A phenylalanine on a β-strand, with valine, isoleucine and glycine nearby and a glutamate on a neighboring helix, marked the site examined here. It belonged to the TNase-like domain of Staphylococcal nuclease domain-containing protein 1 from Schizosaccharomyces pombe, and the binder was a 125-residue nanobody. All structures, and the effects of all substitutions, were predicted by computer rather than measured.

Target sequence: RKLSVIIENVISGSRFRCFCPKENCYFMFACAGIRTPRTARNDQEKGEPFAEESLSLAKSLLQHDAQVEILSVDNNGCFLGDIYVNHDTNFALKLLSQGLAWCQGYASQSNVQYSQYHDTEAAAKEQKVGMWHD

Starting nanobody: EVQLLESGGGEVQPGGSLRLSCAASGFTFSSYMMSWYRQAPGKQREWVSTITKRGSTFYAESVKGRFTISRDNAKNTLYLQMSSLRAEDTAVYYCAKLGSLSDSDDYGPITFLYWGQGTLVTVKP

A model of the two together, with the target as the first chain:
Amino acid sequence: RKLSVIIENVISGSRFRCFCPKENCYFMFACAGIRTPRTARNDQEKGEPFAEESLSLAKSLLQHDAQVEILSVDNNGCFLGDIYVNHDTNFALKLLSQGLAWCQGYASQSNVQYSQYHDTEAAAKEQKVGMWHD
Amino acid sequence: EVQLLESGGGEVQPGGSLRLSCAASGFTFSSYMMSWYRQAPGKQREWVSTITKRGSTFYAESVKGRFTISRDNAKNTLYLQMSSLRAEDTAVYYCAKLGSLSDSDDYGPITFLYWGQGTLVTVKP
């Protein structure tokens, strides 16, 4: 089941604070099945390479309409699932295709959607884009 | 102070049914999403189901079609109707309140959860 949301804040390339007008509520949301590079937690550490690039792409979603499909909720209350923008474009696939995310944290290769995630990551690696440039 | 008191757990045969209840106090119940989580012995706690304040429902894949979450805002009570119970459903079930981002933290990446004490469900052969 999909919810229409507005992206209110971007926490990382794959984590958002969403507002759902129909439910009149805010929630934290993260893209399932991928990870983006971690930004620096304080002034005394470096973030992972391409963290700022991933964050910048995600910030392009600010104040735009999106649809989210909730698959689960983690032990901290963050909703996990898929986010779709611009006529049903899966944002996780956009990150993967640009070498700004990698596959992680989901189990089954038999899930057809997540098989596409692995194919997209593999293509990005072969084309040496983003974090895969070397 | 947020208080969540689960009840309705017990021992049941496979294929049986139970209805769990969670009595809530210390907050405006109707203004918050509510969830059920469970923890089997020796395992990490896992999400079971969530209901939004306007009644939209979400379920973990392992319980879809067998469990039904509901709420009665007039009684400040959350429910979990469980049917077609299996051995793998044996766990302590926890009622959880998702925190409000309006309470104090406008920029946190994590929603705070408040937990009940849990109620034990045992499915026996």

Numbering ran sequentially along each chain, without an antibody scheme. The phenylalanine, target F79, initially lay against binder M33 in CDR1 and L98 in CDR3. CDR2 hydrogen-bonded to the glutamate, target E23, and the framework met target S72 through N75. Each step modified the parent sequence, meaning the best design up to that point.

## Step 1: L98I + F112P

Binder L98 rested on target G77 and F79, while F112 had no lasting contact. This pair of substitutions was predicted to hurt binding, and the parent sequence was kept.

Neither I98 nor P112 engaged the target steadily. Isoleucine branches closer to the backbone than leucine and may have fitted F79 poorly, although proline could also have distorted CDR3.

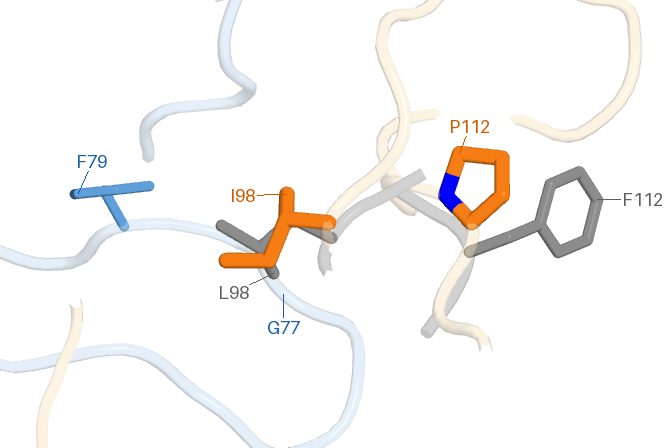
L98I + F112P near target G77 and F79, with old side chains gray, new ones orange and target residues blue. Only one of the repeated predictions is pictured each time, with dashes for its possible hydrogen bonds; a bond that most other predictions lack is treated as absent in the text.

## Step 2: M33F + D103A

Binder M33 lay against target C25, F27 and F79; D103 had no regular partner. With both substitutions made, predicted recognition improved slightly, and the variant became the parent sequence.

F33 contacted target E23, C25 and F79, A103 grazed target R17, and binder K53 gained hydrogen bonds to E23. A rigid aromatic ring plausibly suited the surface around F79, but its contribution was not separated from the loss of the aspartate.

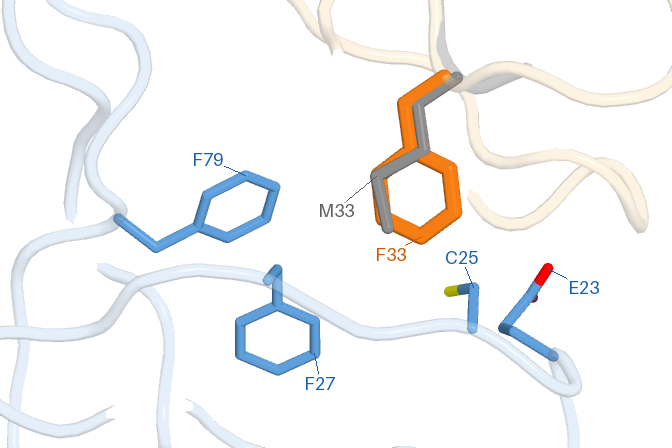
M33F beside target E23, C25, F27 and F79.

## Step 3: T52H + K53N + A103L + Y107I

Binder T52 and K53 hydrogen-bonded to target E23, and K53 also to the backbone of target N24. A103 and Y107 brushed target R17 and I11, respectively. Against the parent sequence, the variant was predicted to be a far poorer binder and was discarded.

No reliable pose emerged, so new contacts could not be assigned. Disruption of the hydrogen bonds around E23 was one possible cause.

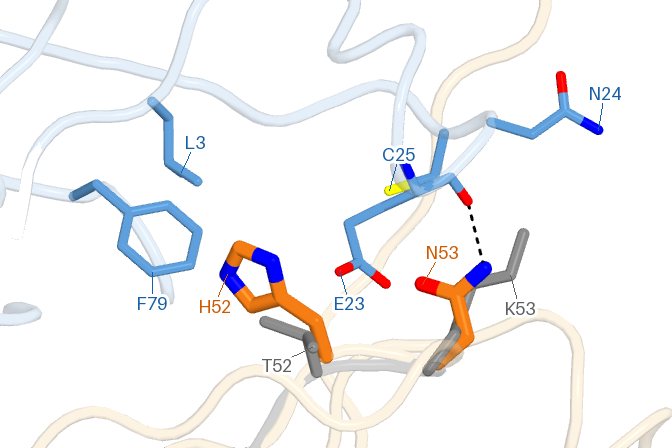
T52H + K53N with target L3, E23, N24, C25 and F79.

## Step 4: S56N + Y107Q

Binder S56 lightly touched target R1, K22 and E23, as Y107 did target I11. With these substitutions included, predicted binding tracked the parent sequence closely, and neither was carried forward.

N56 hydrogen-bonded to target R1 and E23, while Q107 found no steady partner. Exposed polar groups give up bonds to water when they pair, which may explain why the added bonds brought no evident gain.

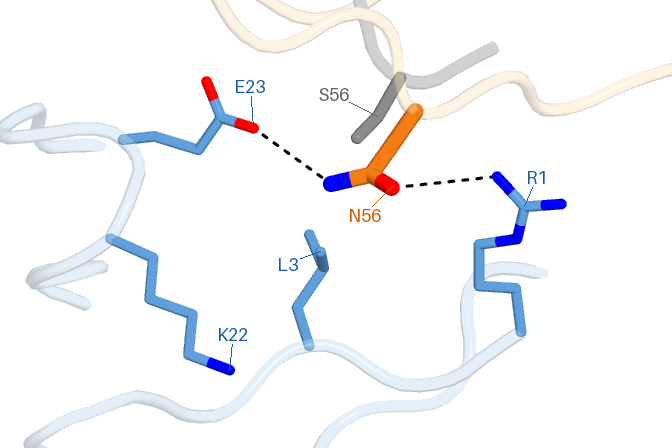
S56N among target R1, L3, K22 and E23.

## Step 5: L98W + S104D + Y107D + F112N

Binder L98 rested on target F79, Y107 grazed target I11, and S104 and F112 lacked stable contacts. Introduced together, the substitutions improved predicted binding, and all four entered the parent sequence.

W98 spanned target V73, G77 and F79, and D107 formed a salt bridge with target R41; D104 and N112 had no consistent partners. Glycine leaves room for a neighbor's large ring, so tryptophan probably covered this patch more fully. The new charge pair may also have helped.

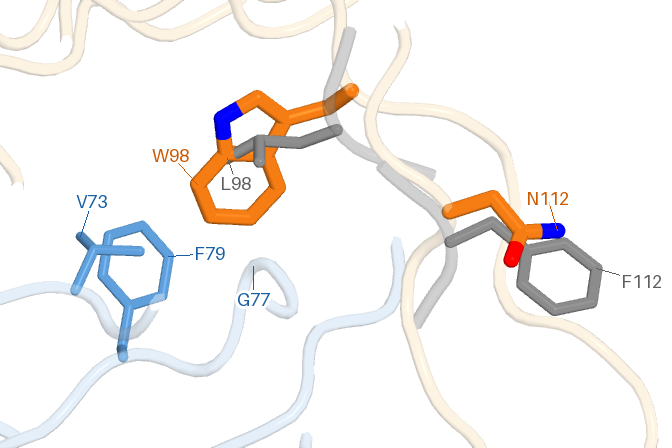
L98W + F112N near target V73, G77 and F79.

## Step 6: S56I + P109G

Binder S56 just reached target E23, and P109 lay against target I11 and M28. This pair was predicted to help binding slightly and was adopted.

Both new residues made only glancing contacts, I56 with target L3 and E23, and G109 with target R17 and M28. Elsewhere, binder F58 reached target F79, A103 met target Y26, and the S102 backbone hydrogen-bonded to target R17. Glycine's flexibility may have let CDR3 settle differently, though its effect was not isolated.

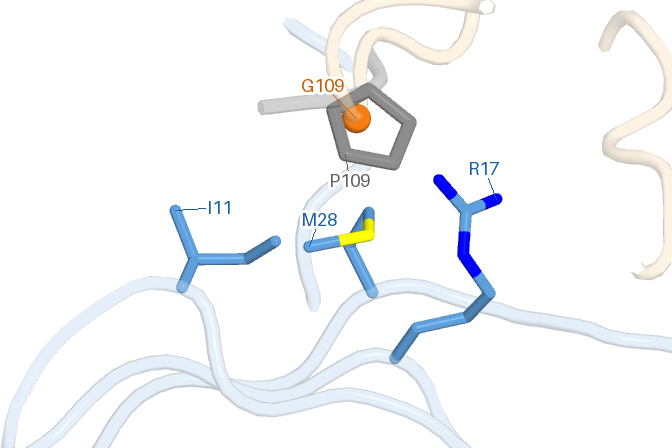
P109G beside target I11, R17 and M28.

## Step 7: F33R + S102Y

Binder F33 contacted target E23, C25 and F79, while S102 bonded through its backbone to target R17. Once the substitutions were made, predicted recognition deteriorated sharply, and the parent sequence stood.

The binder could not be placed with confidence. Burying arginine's charge against a largely nonpolar patch was a likely penalty, but tyrosine might also have crowded CDR3.

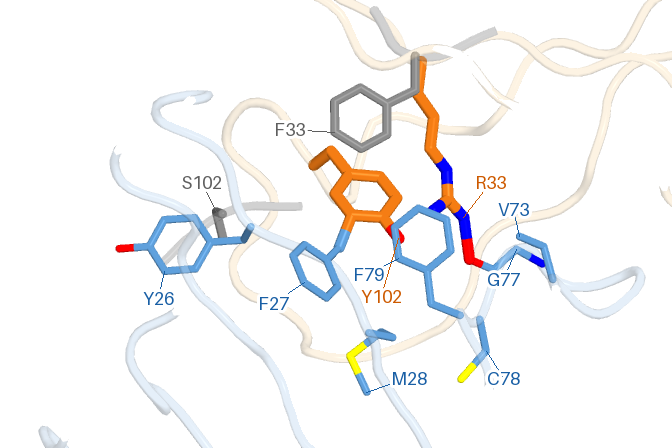
F33R + S102Y with target residues including Y26, F27, M28 and F79.

## Step 8: I56S + W98L + A103D + D104S

Binder W98 covered target V73, G77 and F79, and A103 met target Y26. I56 skimmed target L3 and E23, and D104 skimmed target R17. Compared with the parent sequence, these four reversions gave a poorer predicted binder and were dropped.

L98 only grazed the patch that tryptophan had covered, and binder F58 lost target F79. S56 and D103 made faint contacts, and S104 no steady ones. Thinner packing around F79 offered a reasonable explanation.

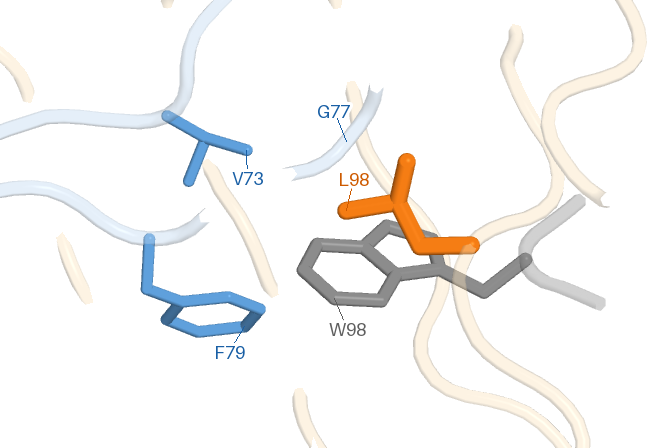
W98L against target V73, G77 and F79.

## Step 9: W98L + D104S

Binder W98 again started on target V73, G77 and F79, with D104 at the fringe of target R17. Carrying these two reversions, the binder was expected to underperform the parent sequence, which was retained.

L98 kept only F79, and S104 had no persistent contact. Because D104 had scarcely engaged the target, the smaller side chain at position 98 seemed the likelier cause.

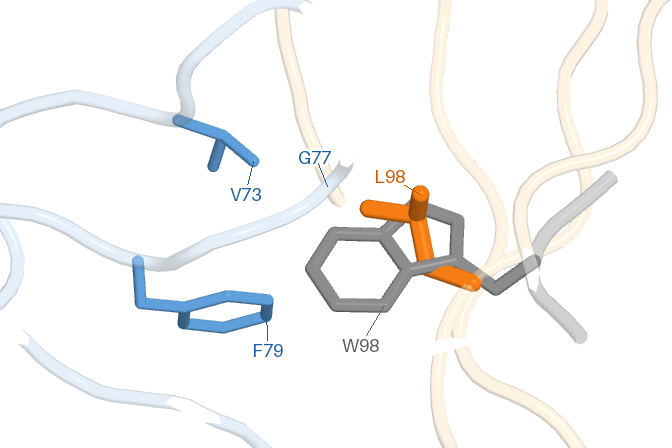
W98L beside target V73, G77 and F79.

## Step 10: I56S + W98L

Binder I56 brushed target L3 and E23, while W98 occupied its patch around target F79. When introduced, the pair impaired predicted binding and was set aside.

S56 grazed target R1 and E23. Here L98 still reached V73, G77 and F79, so its partners alone did not explain the decline. However, every variant restoring leucine fared worse and lost the packing of binder Y37 on target N75 and binder K53 on target C25. That pattern pointed to W98, although it was never changed alone.

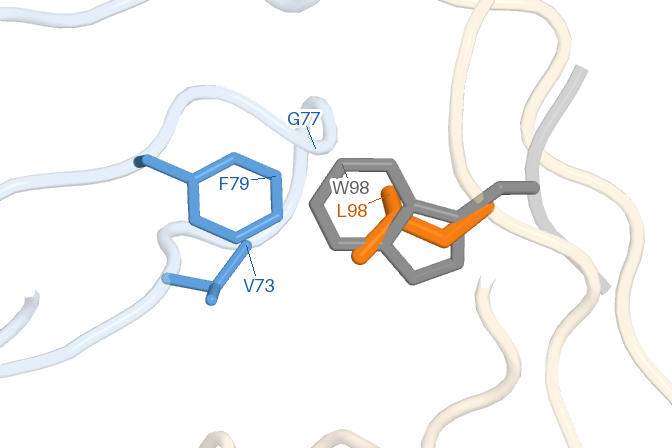
W98L with target V73, G77 and F79.

## Step 11: R54K + G109V

Binder R54 leaned on target E23 and bonded to it through the backbone; G109 lightly touched target R17 and M28. Relative to the parent sequence, predicted binding was about the same, and the pair was not adopted.

K54 preserved both interactions, consistent with a backbone bond that needed no particular side chain. V109 reached target I11, but binder S102 and A103 lost their interactions with target R17 and Y26, so gains and losses may have canceled.

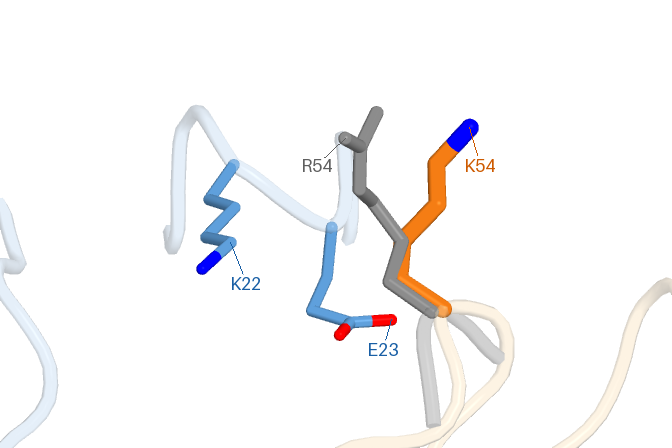
R54K beside target K22 and E23.

## Step 12: T50Y + K53H + L101Q + L113Y

Binder T50 contacted target F79, and K53 engaged target E23 and C25. L101 lay along target Y26 through M28, and L113 along target N75 through G77. With this set included, the binder was predicted to fall far short of the parent sequence, which stayed in place.

The resulting pose was too uncertain to interpret. Bulky tyrosines, a polar replacement for leucine and a disturbed E23 contact could each have contributed.

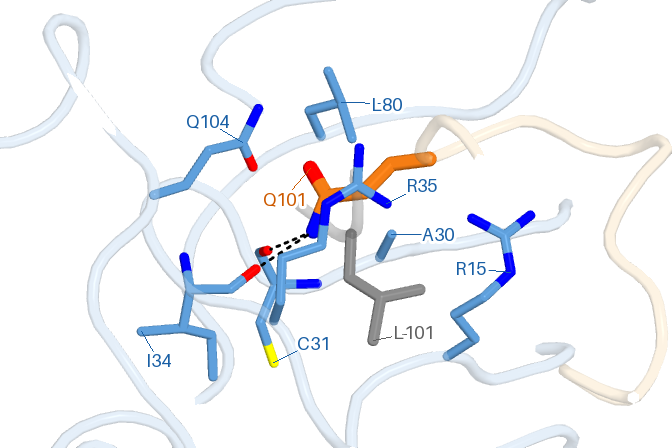
L101Q, with the old binder laid onto the new pose, near target residues including R15, A30, I34 and L80.

## Step 13: T50R + D105W

Binder T50 rested on target F79, while D105 made marginal contact with target N9 and R17. Together, the substitutions severely impaired predicted binding and were rejected.

Again there was no dependable pose. A long, charged arginine probably fitted badly beside F79, although an effect of tryptophan on CDR3 could not be excluded.

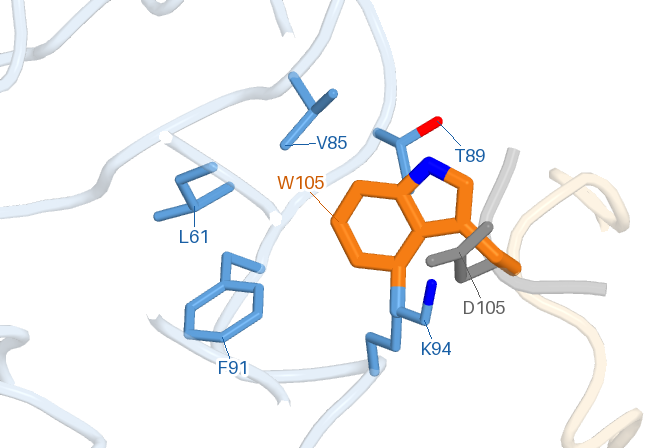
D105W, with the old binder laid onto the new pose, near target L61, V85, T89, F91 and K94.

## Step 14: F33H + T50I + F58Y + D104G

Binder F33, T50 and F58 all touched target F79. F33 also met target E23 and C25, F58 met target L3 and I70, and D104 grazed target R17. This combination was predicted to hurt binding greatly and was not kept.

H33 merely brushed C25, Y58 retained only I70, and binder K53 lost its hydrogen bonds to E23. I50 still contacted F79, and the G104 backbone bonded to target E8. The more polar rings may have loosened the nonpolar cluster and the adjoining CDR2 contacts.

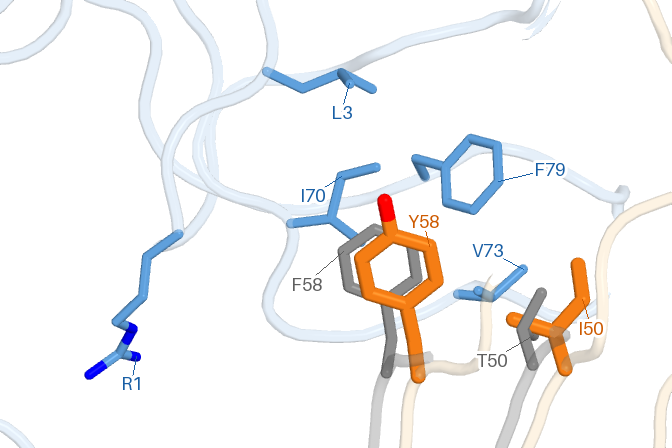
T50I + F58Y with target R1, L3, I70, V73 and F79.

## What the predictions favored

The best design came from step 6 and was predicted to bind far better than the start, with a confidently modeled interface. It carried M33F + S56I + L98W + D103A + S104D + Y107D + P109G + F112N.

Final sequence: EVQLLESGGGEVQPGGSLRLSCAASGFTFSSYFMSWYRQAPGKQREWVSTITKRGITFYAESVKGRFTISRDNAKNTLYLQMSSLRAEDTAVYYCAKWGSLSADDDDGGITNLYWGQGTLVTVKP

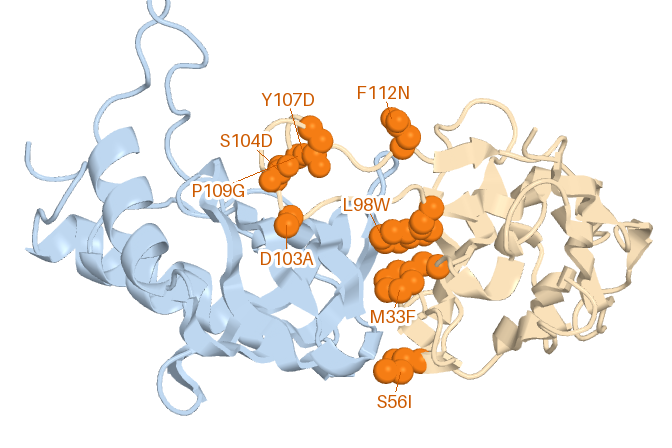
The final complex, with the target pale blue, the binder pale orange and side chains differing from the start as orange spheres.

The predictions favored a largely nonpolar enclosure for target F79: tryptophan at binder position 98, phenylalanines at 33 and 58, and a compact threonine at 50. Beside it, target E23 took hydrogen bonds from binder T52 and the backbones of K53 and R54.

Binder leucines 101 and 113 covered the flanks, while framework Y37, R45 and W47, never varied, held target S72 through N75. An acidic residue at binder position 107 appeared to suit the nearby arginines, although its modeled partner shifted from target R41 to R17 in the final design.

Binder positions 54, 56 and 109 tolerated some variation. The predictions disfavored variants that shrank W98, put charged or polar residues at 33, enlarged T50, or replaced T52 or K53, though each of these warnings rested on substitutions made in combination.